# Shaping a nanobody against a SocA family protein

The target is a SocA family protein from Sulfobacillus harzensis, or possibly one domain of it.

Target sequence: MEAIRVIDWRDVARYFIAVANATGDLMTNLRLQKLVYYAQAWHLALYDQPLMAGTFKAWVHGPVLPELYQQFKMYGSSPIREERYSDDWLTEFQESVHPDTIELLDDVAETYMGFTAFELERMTHREAPWLEAREGLSPDAHRPIREETMKTYYRQLLNDSHDTH

The site is mostly helical, combining hydrophobic side chains, an acidic stretch and the tail of the chain. The binder is a 123-residue nanobody.

Starting binder: QVQLVESGGGLVQAGGSLRLSCAASESVFEKNSMGWFRQAPGPEREFVATIGRHGGLTYYRNSVKGRFTISRDNAKNTVYLQMNNMKPEDTAVYYCAALRPLSWIILGEVDYWGQGTQVTVSS

Co-folded model of the target and the binder:
């Protein structure tokens, strides 16, 4: 089996934008931050390796990759309009990336893109990685979210019993 | 109609071994992670193990890690659960499932369930 390789955070973001464009969904910077965070977090939990290089920070509104935030901050709270990332781009991207990585991205998309940015923020606020990094911080400060905490927390969710509905 | 067909359940002595099999249609198998769940008396089915579409991504409930092994044979569209060193607490109905692991963990959603097969571990 081929080794899974770290991919560019720009391409992970483009993946989610392309899925949103393909389904007529609205993508905002805040929502994109959470989706990219969950892709990294679950990749760490399931593969014991990061998906992307970079450090997620615990901002007051949830985990953020600062470089990604800067890329799209011109949109403010408005939907990101990057129409070039479409079905065609998505097909090419899927052909260029390890199949296991695409499987994870598809699972993250199908699971998390049904939530609003506000719902995703609230979800991250209840989870240990963000809570640990925010302990004692003022609203304007941020601290790196530890990858070991992401790995451990999300891996533990697999071990909890769940209702079958 | 999609069907997952389990086999291999039965009675085993504590410390013994049992192998479960689950056959699925090619389309289901090709597009899904496969998993095993179990349900002892009570309302909850608990996760046991999953394996990704390409066989490289396996994950296990902590209580079975080291004793159970999930595998898949894509040529036969079959997923297996090898259960070794079985304990009375492993007694349950075991269900094969086709799923996306995160959808189950976060949303409680499984795409397809098998009918279940009883496994009983006697002391």
């Amino acid at each position: 089996m081929e080794a899974i390789r770290v991919i560019d955070w720009r391409d992970v973001a483009r993946y989610f934008i392309a899925v949103a464009n393909a389904t007529g969904d609205l993508m905002t910077n805040l929502r994109l931050q959470k989706l990219v965070y969950y892709a990294q977090a679950w990749h760490l939990a399931l593969y014991d390796q990061p998906l992307m290089a970079g450090t997620f920070k615990a901002w007051v509104h949830g985990p953020v990759l600062p470089e990604l935030y800067q890329q799209f901050k011109m949109y403010g709270s408005s939907p990101i309009r990057e129409e070039r990332y479409s079905d065609d781009w998505l097909t090419e991207f899927q052909e260029s990336v390890h199949p296991d990585t695409i499987e994870l991205l598809d699972d993250v998309a199908e699971t998390y893109m049904g939530f609003t940015a506000f719902e995703l923020e609230r979800m991250t606020h209840r989870e240990a990685p963000w809570l640990e990094a925010r302990e004692g911080l003022s609203p304007d400060a941020h601290r790196p979210i530890r990858e070991e905490t992401m790995k451990t927390y999300y891996r533990q969710l697999l071990n909890d019993s769940h209702d079958t509905h | 109609q999609v069907q997952l067909v389990e086999s291999g359940g039965g009675l085993v002595q504590a410390g013994g071994s049992l192998r479960l099999s689950c056959a699925a249609s090619e389309s289901v198998f090709e597009k899904n992670s496969m998993g095993w769940f179990r349900q002892a008396p009570g309302p909850e089915r608990e996760f046991v193990a999953t394996i990704g579409r390409h066989g490289g991504l396996t994950y296990y409930r902590n209580s079975v890690k080291g004793r159970f092994t999930i595998s898949r044979d894509n040529a036969k569209n079959t997923v297996y659960l090898q259960m070794n060193n079985m304990k009375p607490e492993d007694t349950a109905v075991y269900y094969c499932a086709a799923l996306r692991p995160l959808s189950w963990i976060i949303l409680g959603e499984v795409d397809y369930w098998g009918q279940g097969t009883q496994v009983t571990v006697s002391s």

Numbering runs sequentially along each chain, without an antibody scheme. All structures and binding outcomes here are computed; none were measured. Each mutant is made from, and compared with, the baseline: the best binder so far.

## The three CDR loops

How does the CDR3 mutant L102→K with I105→V fare in prediction?

Result: It fares far worse and is dropped. In the baseline, L102 rests against the target's W42, D107, V108 and T111, and I105 against its W42, L157 and L158. The mutant cannot be placed reliably. A charge in these largely nonpolar surroundings may be costly, but the two mutations are not separated.

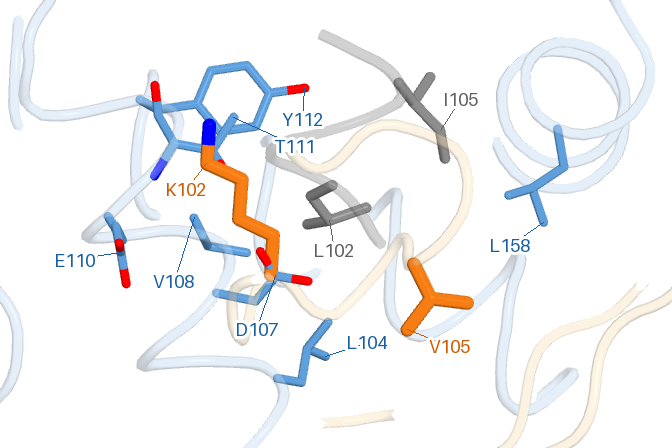
L102→K and I105→V, overlaid on the earlier pose near target D107, V108, T111 and L158, with old side chains gray, new ones orange and target residues blue. These views use one predicted model apiece and draw its polar contacts as dashes; only those that persist from model to model count as bonds in the text.

What would you expect K31→R, in CDR1, to do to binding?

Result: Probably nothing, so K31 stays. Neither side chain touches the target steadily. Framework hydrogen bonds to the target's N159 backbone and the binder's W104 contact with target H162 disappear at no evident cost.

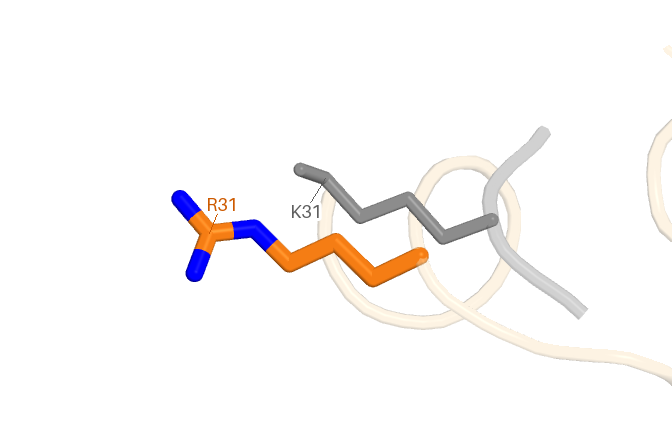
K31→R, with no target residue near enough to draw.

Does H54→T, in CDR2, enhance predicted binding?

Result: No, it is essentially unaltered, and the baseline stands. Threonine keeps histidine's contact with the target's P99 and adds a hydrogen bond to its D100, while the binder's N62 loses a backbone bond to target N159.

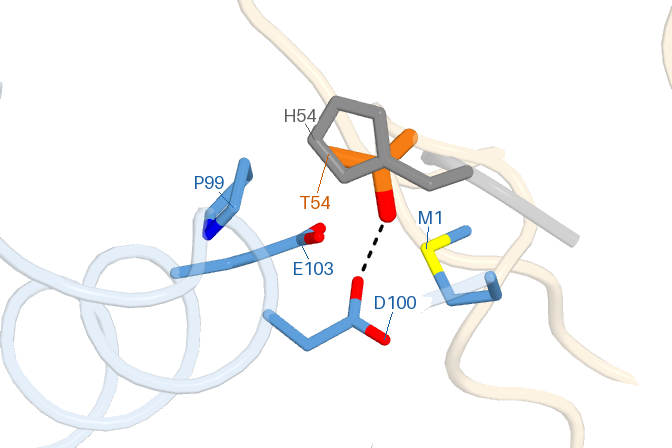
H54→T beside target P99, D100 and E103.

## CDR3 and its neighbours

What is the expected outcome of I106→R, in CDR3?

Result: Probably greatly diminished binding, so it is discarded. Isoleucine nestles against the target's T111 and Y112, whereas arginine yields no dependable arrangement. A long, charged side chain seems ill suited to a spot that a compact hydrocarbon fills.

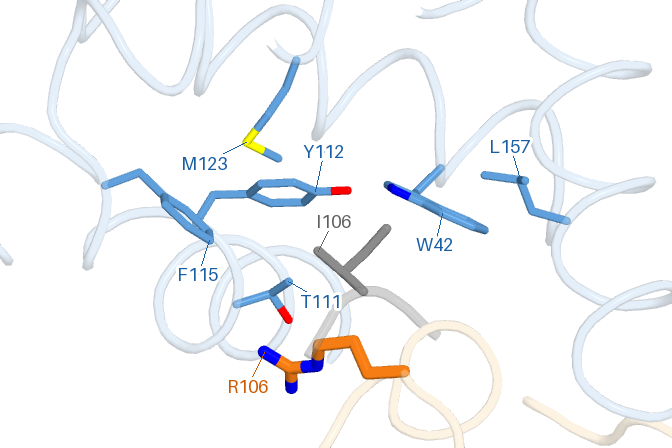
I106→R among target W42, T111, Y112 and F115.

Is the CDR3 mutant I106→P with G108→L predicted to bind more tightly?

Result: No; predicted binding is far weaker, and neither is kept. I106 lies against the target's T111 and Y112, and G108 only grazes its H165. The mutant's position is unresolved. Proline could distort the loop, and replacing glycine could stiffen it.

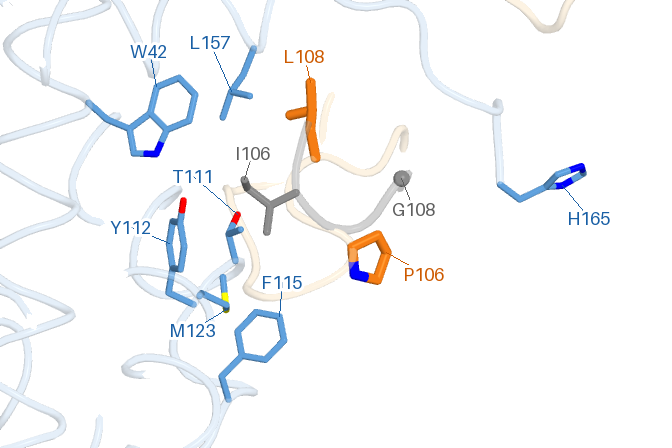
I106→P and G108→L, overlaid on the earlier pose near target T111, Y112 and H165.

How does Y59→W in CDR2, with L102→N in CDR3, fare in the model?

Result: Far worse, with no trustworthy complex, so the baseline holds. Y59 originally leans on the target's L158, and L102 on the patch around its W42 and V108. Either tryptophan's bulk or asparagine's polarity could be responsible.

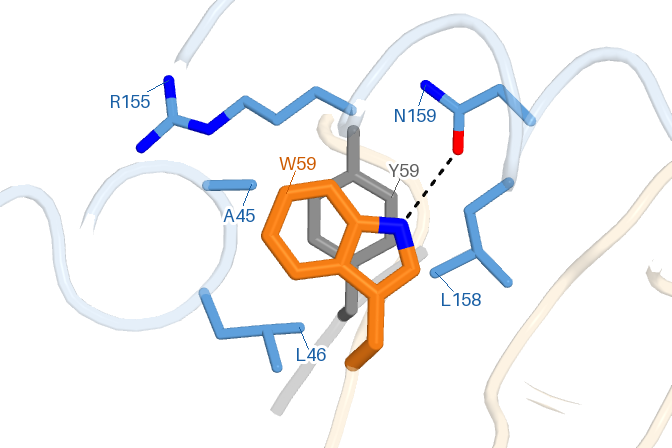
Y59→W near target L46, R155 and L158.

What would you expect from G56→D in CDR2, with L102→T in CDR3?

Result: Probably much weaker binding; both are set aside. No convincing pose emerges. G56 brushes the target's M1 and D100, so aspartate might meet a like charge, while threonine may be too short and polar to cover target W42 and V108 as leucine does.

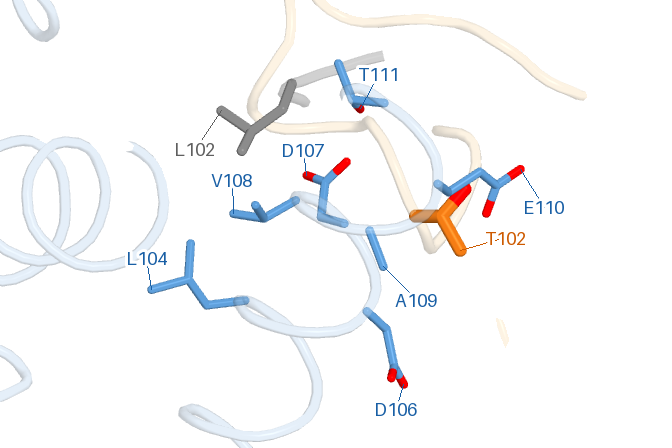
L102→T, overlaid on the earlier pose near target D107, V108 and T111.

## CDR2 and the acidic helix

Does G52→T, in CDR2, enhance predicted binding?

Result: Yes, and it becomes the baseline. Like glycine, threonine hardly reaches the target's E103, but the whole binder shifts. Its F47 moves from target L158 to H162, its Y59 also meets H162, and its N62 backbone bonds to target D163. The binder's R45 leaves target T164, and its R53 loses a salt bridge to E103. The benefit seems to come from this reseating.

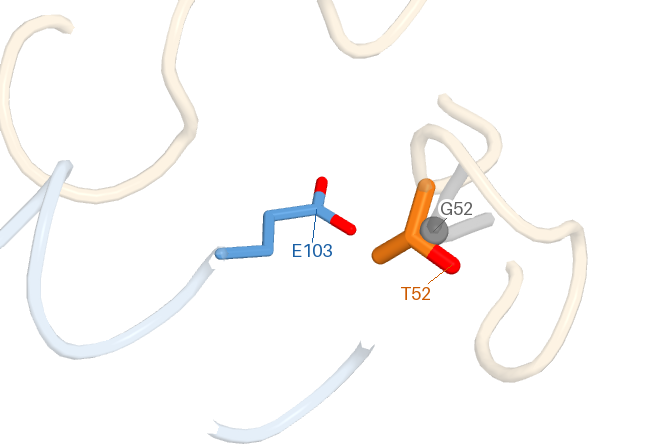
G52→T beside target E103.

What is the expected outcome of R53→Q in CDR2, with I105→V in CDR3?

Result: Probably unchanged binding, and neither is adopted. Glutamine preserves arginine's contact and backbone hydrogen bond with the target's E103. Valine loses the target's W42 but retains its L157, L158 and S161. The binder's D111 also nears the like-charged target E110. Valine's tolerability here points toward L102→K as the problem in their earlier pairing, though the baseline differs.

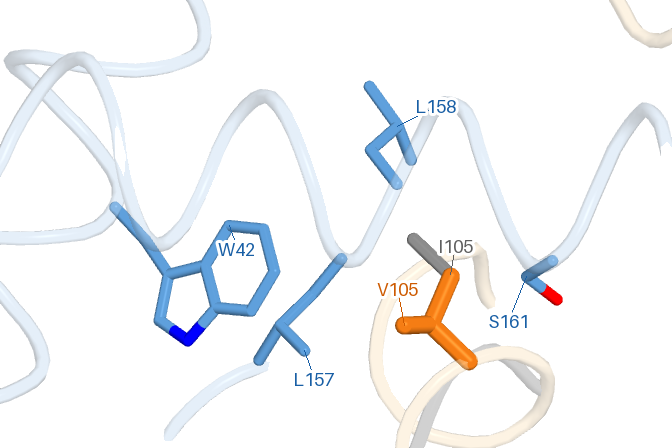
I105→V near target W42, L157, L158 and S161.

Is the CDR2 mutant T52→I with R53→T predicted to bind more tightly?

Result: No; predicted binding is weaker, so the baseline remains. Isoleucine reaches the target's L46, but T53 only skims E103, without arginine's backbone bond. The binder's S103 also loses its side-chain bond to target T111. New contacts from binder H54 to target D100 and binder L102 to target L104 apparently do not compensate.

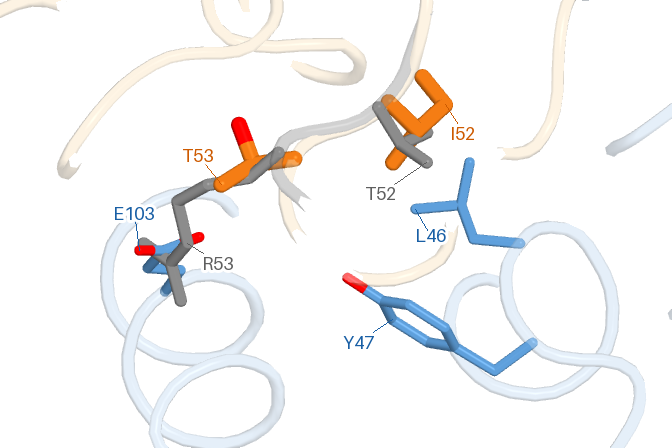
T52→I and R53→T near target L46, Y47 and E103, with the old binder overlaid on the new pose.

How does H54→T with G56→S, both in CDR2, fare in prediction?

Result: It fares better, and both join T52 in the baseline. T54 keeps the contact with the target's P99, and both new hydroxyl residues hydrogen-bond to its D100, which glycine merely skirted. The binder's T52 now settles against target E103. Small donors plausibly suit this acidic surface. H54→T alone made no difference earlier, but that preceded G52→T, so serine cannot take sole credit.

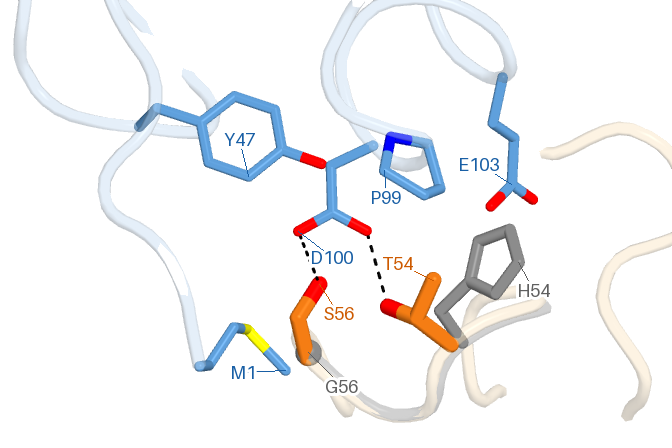
H54→T and G56→S near target P99, D100 and E103.

## The middle of the site

What would you expect from R53→D in CDR2, with L102→G in CDR3?

Result: Probably far weaker binding, and both are rejected. The model finds no reliable placement. In this baseline R53 touches the target's E103 and forms a salt bridge with its D106, acids likely to repel aspartate. Glycine, meanwhile, has no side chain to cover target W42 and V108.

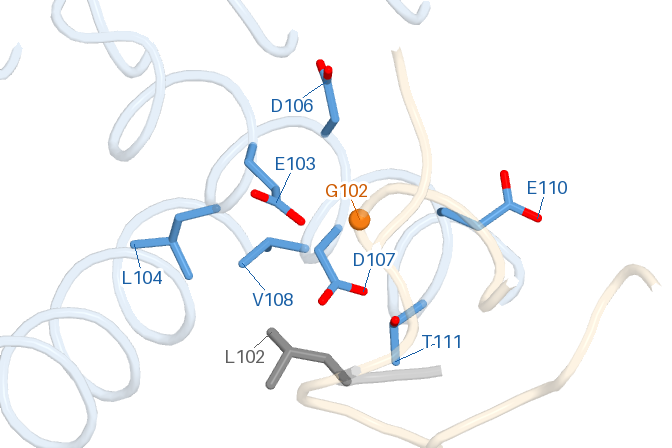
L102→G, overlaid on the earlier pose near target D107, V108 and T111.

Does S56→T in CDR2, with I105→F in CDR3, enhance predicted binding?

Result: No, it reduces it, and neither is retained. T56 keeps serine's hydrogen bond to the target's D100 and adds close contact. F105 retains the target's L158 and S161 but trades W42 for H162. Elsewhere, binder T54 gains bonds to target E103, and binder R61 loses one to target D163. The ring may fit poorly, but losing W42 is an insufficient explanation, since V105 loses it too.

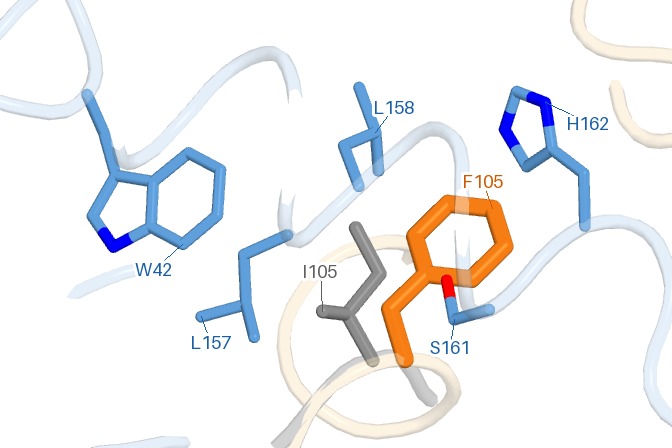
I105→F near target W42, L158, S161 and H162.

What is the expected outcome of I106→F, in CDR3?

Result: Probably greatly diminished binding, so I106 stays. The residue abandons the target's T111 and Y112 and instead makes a backbone hydrogen bond to its S161. The binder's R61 and N62 also lose their hold on target D163. Taken with arginine and proline, this suggests that shape matters here as well as hydrophobicity.

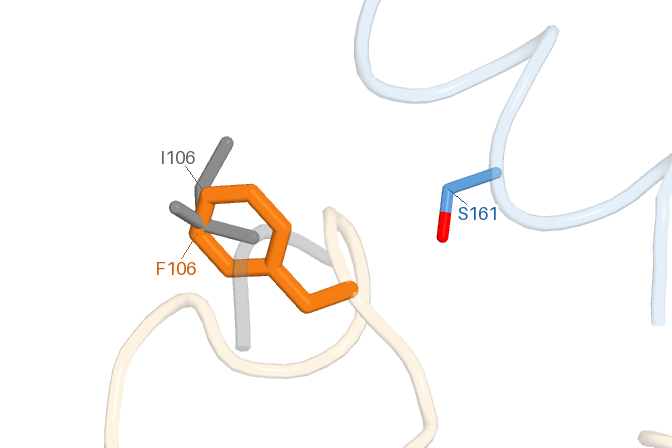
I106→F near target S161, with the old binder overlaid on the new pose.

Is the CDR3 mutant L99→Y with R100→N predicted to bind more tightly?

Result: Yes, and both are carried forward. Position 99 has no steady target contact either way. R100 rests against the target's E110, whereas N100 fits against its D107 and hydrogen-bonds to that residue's backbone, E110 and T111. Binder T54 gains bonds to target E103, while binder T52, F47 and R61 give up interactions with target E103, H165 and D163, respectively. Asparagine's polar network is a plausible cause, although tyrosine may help by shaping the loop.

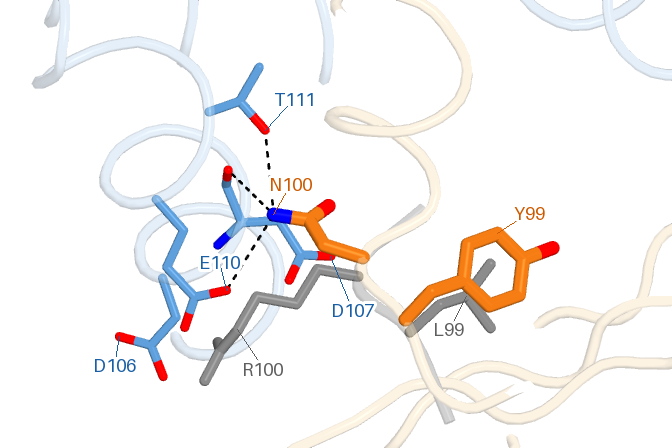
L99→Y and R100→N near target D107, E110 and T111.

## What the target wants

The best design carries G52→T, H54→T, G56→S, L99→Y and R100→N. It is predicted to bind far better than the starting nanobody, with a confidently modelled interface.

Final binder: QVQLVESGGGLVQAGGSLRLSCAASESVFEKNSMGWFRQAPGPEREFVATITRTGSLTYYRNSVKGRFTISRDNAKNTVYLQMNNMKPEDTAVYYCAAYNPLSWIILGEVDYWGQGTQVTVSS

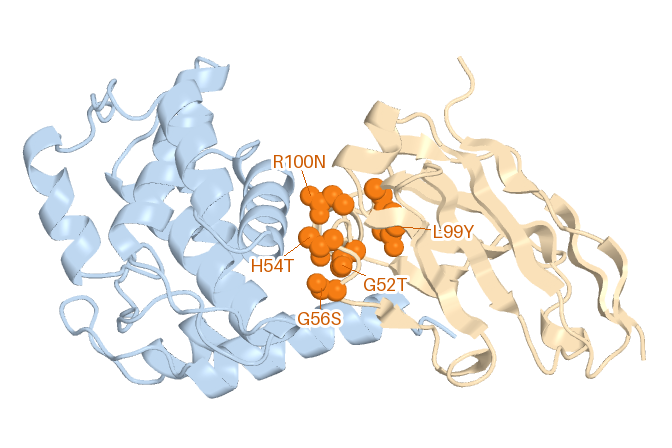
The final complex, with the target pale blue, the binder pale orange and the changed side chains as orange spheres.

The predictions favor an aliphatic CDR3 core: binder L102, I105, I106 and L107 covering the target's W42, V108, T111, Y112, F115, L157 and L158. I106 has the clearest support, since single replacements by arginine and phenylalanine both fare far worse. Every mutant lacking L102 does too, though each carries a second mutation. Position 105 appears to tolerate valine.

Along the acidic helix, the predictions favor small, neutral hydrogen-bonding residues: binder T54 and S56 toward target D100, binder S33 and T54 toward target E103, and binder N100 and S103 around target D107, E110 and T111. Threonine at 52 seems to help seat the binder, and arginine or glutamine at 53 maintains contact with E103. The binder's F47 and Y59 meet target H162, while its E46, R61 and N62 bond to the target's tail.

The modelled results argue against charged, polar or glycine replacements at 102, aromatic rings at 106 and perhaps 105, and, more tentatively, acidic CDR2 residues facing the target's own acids.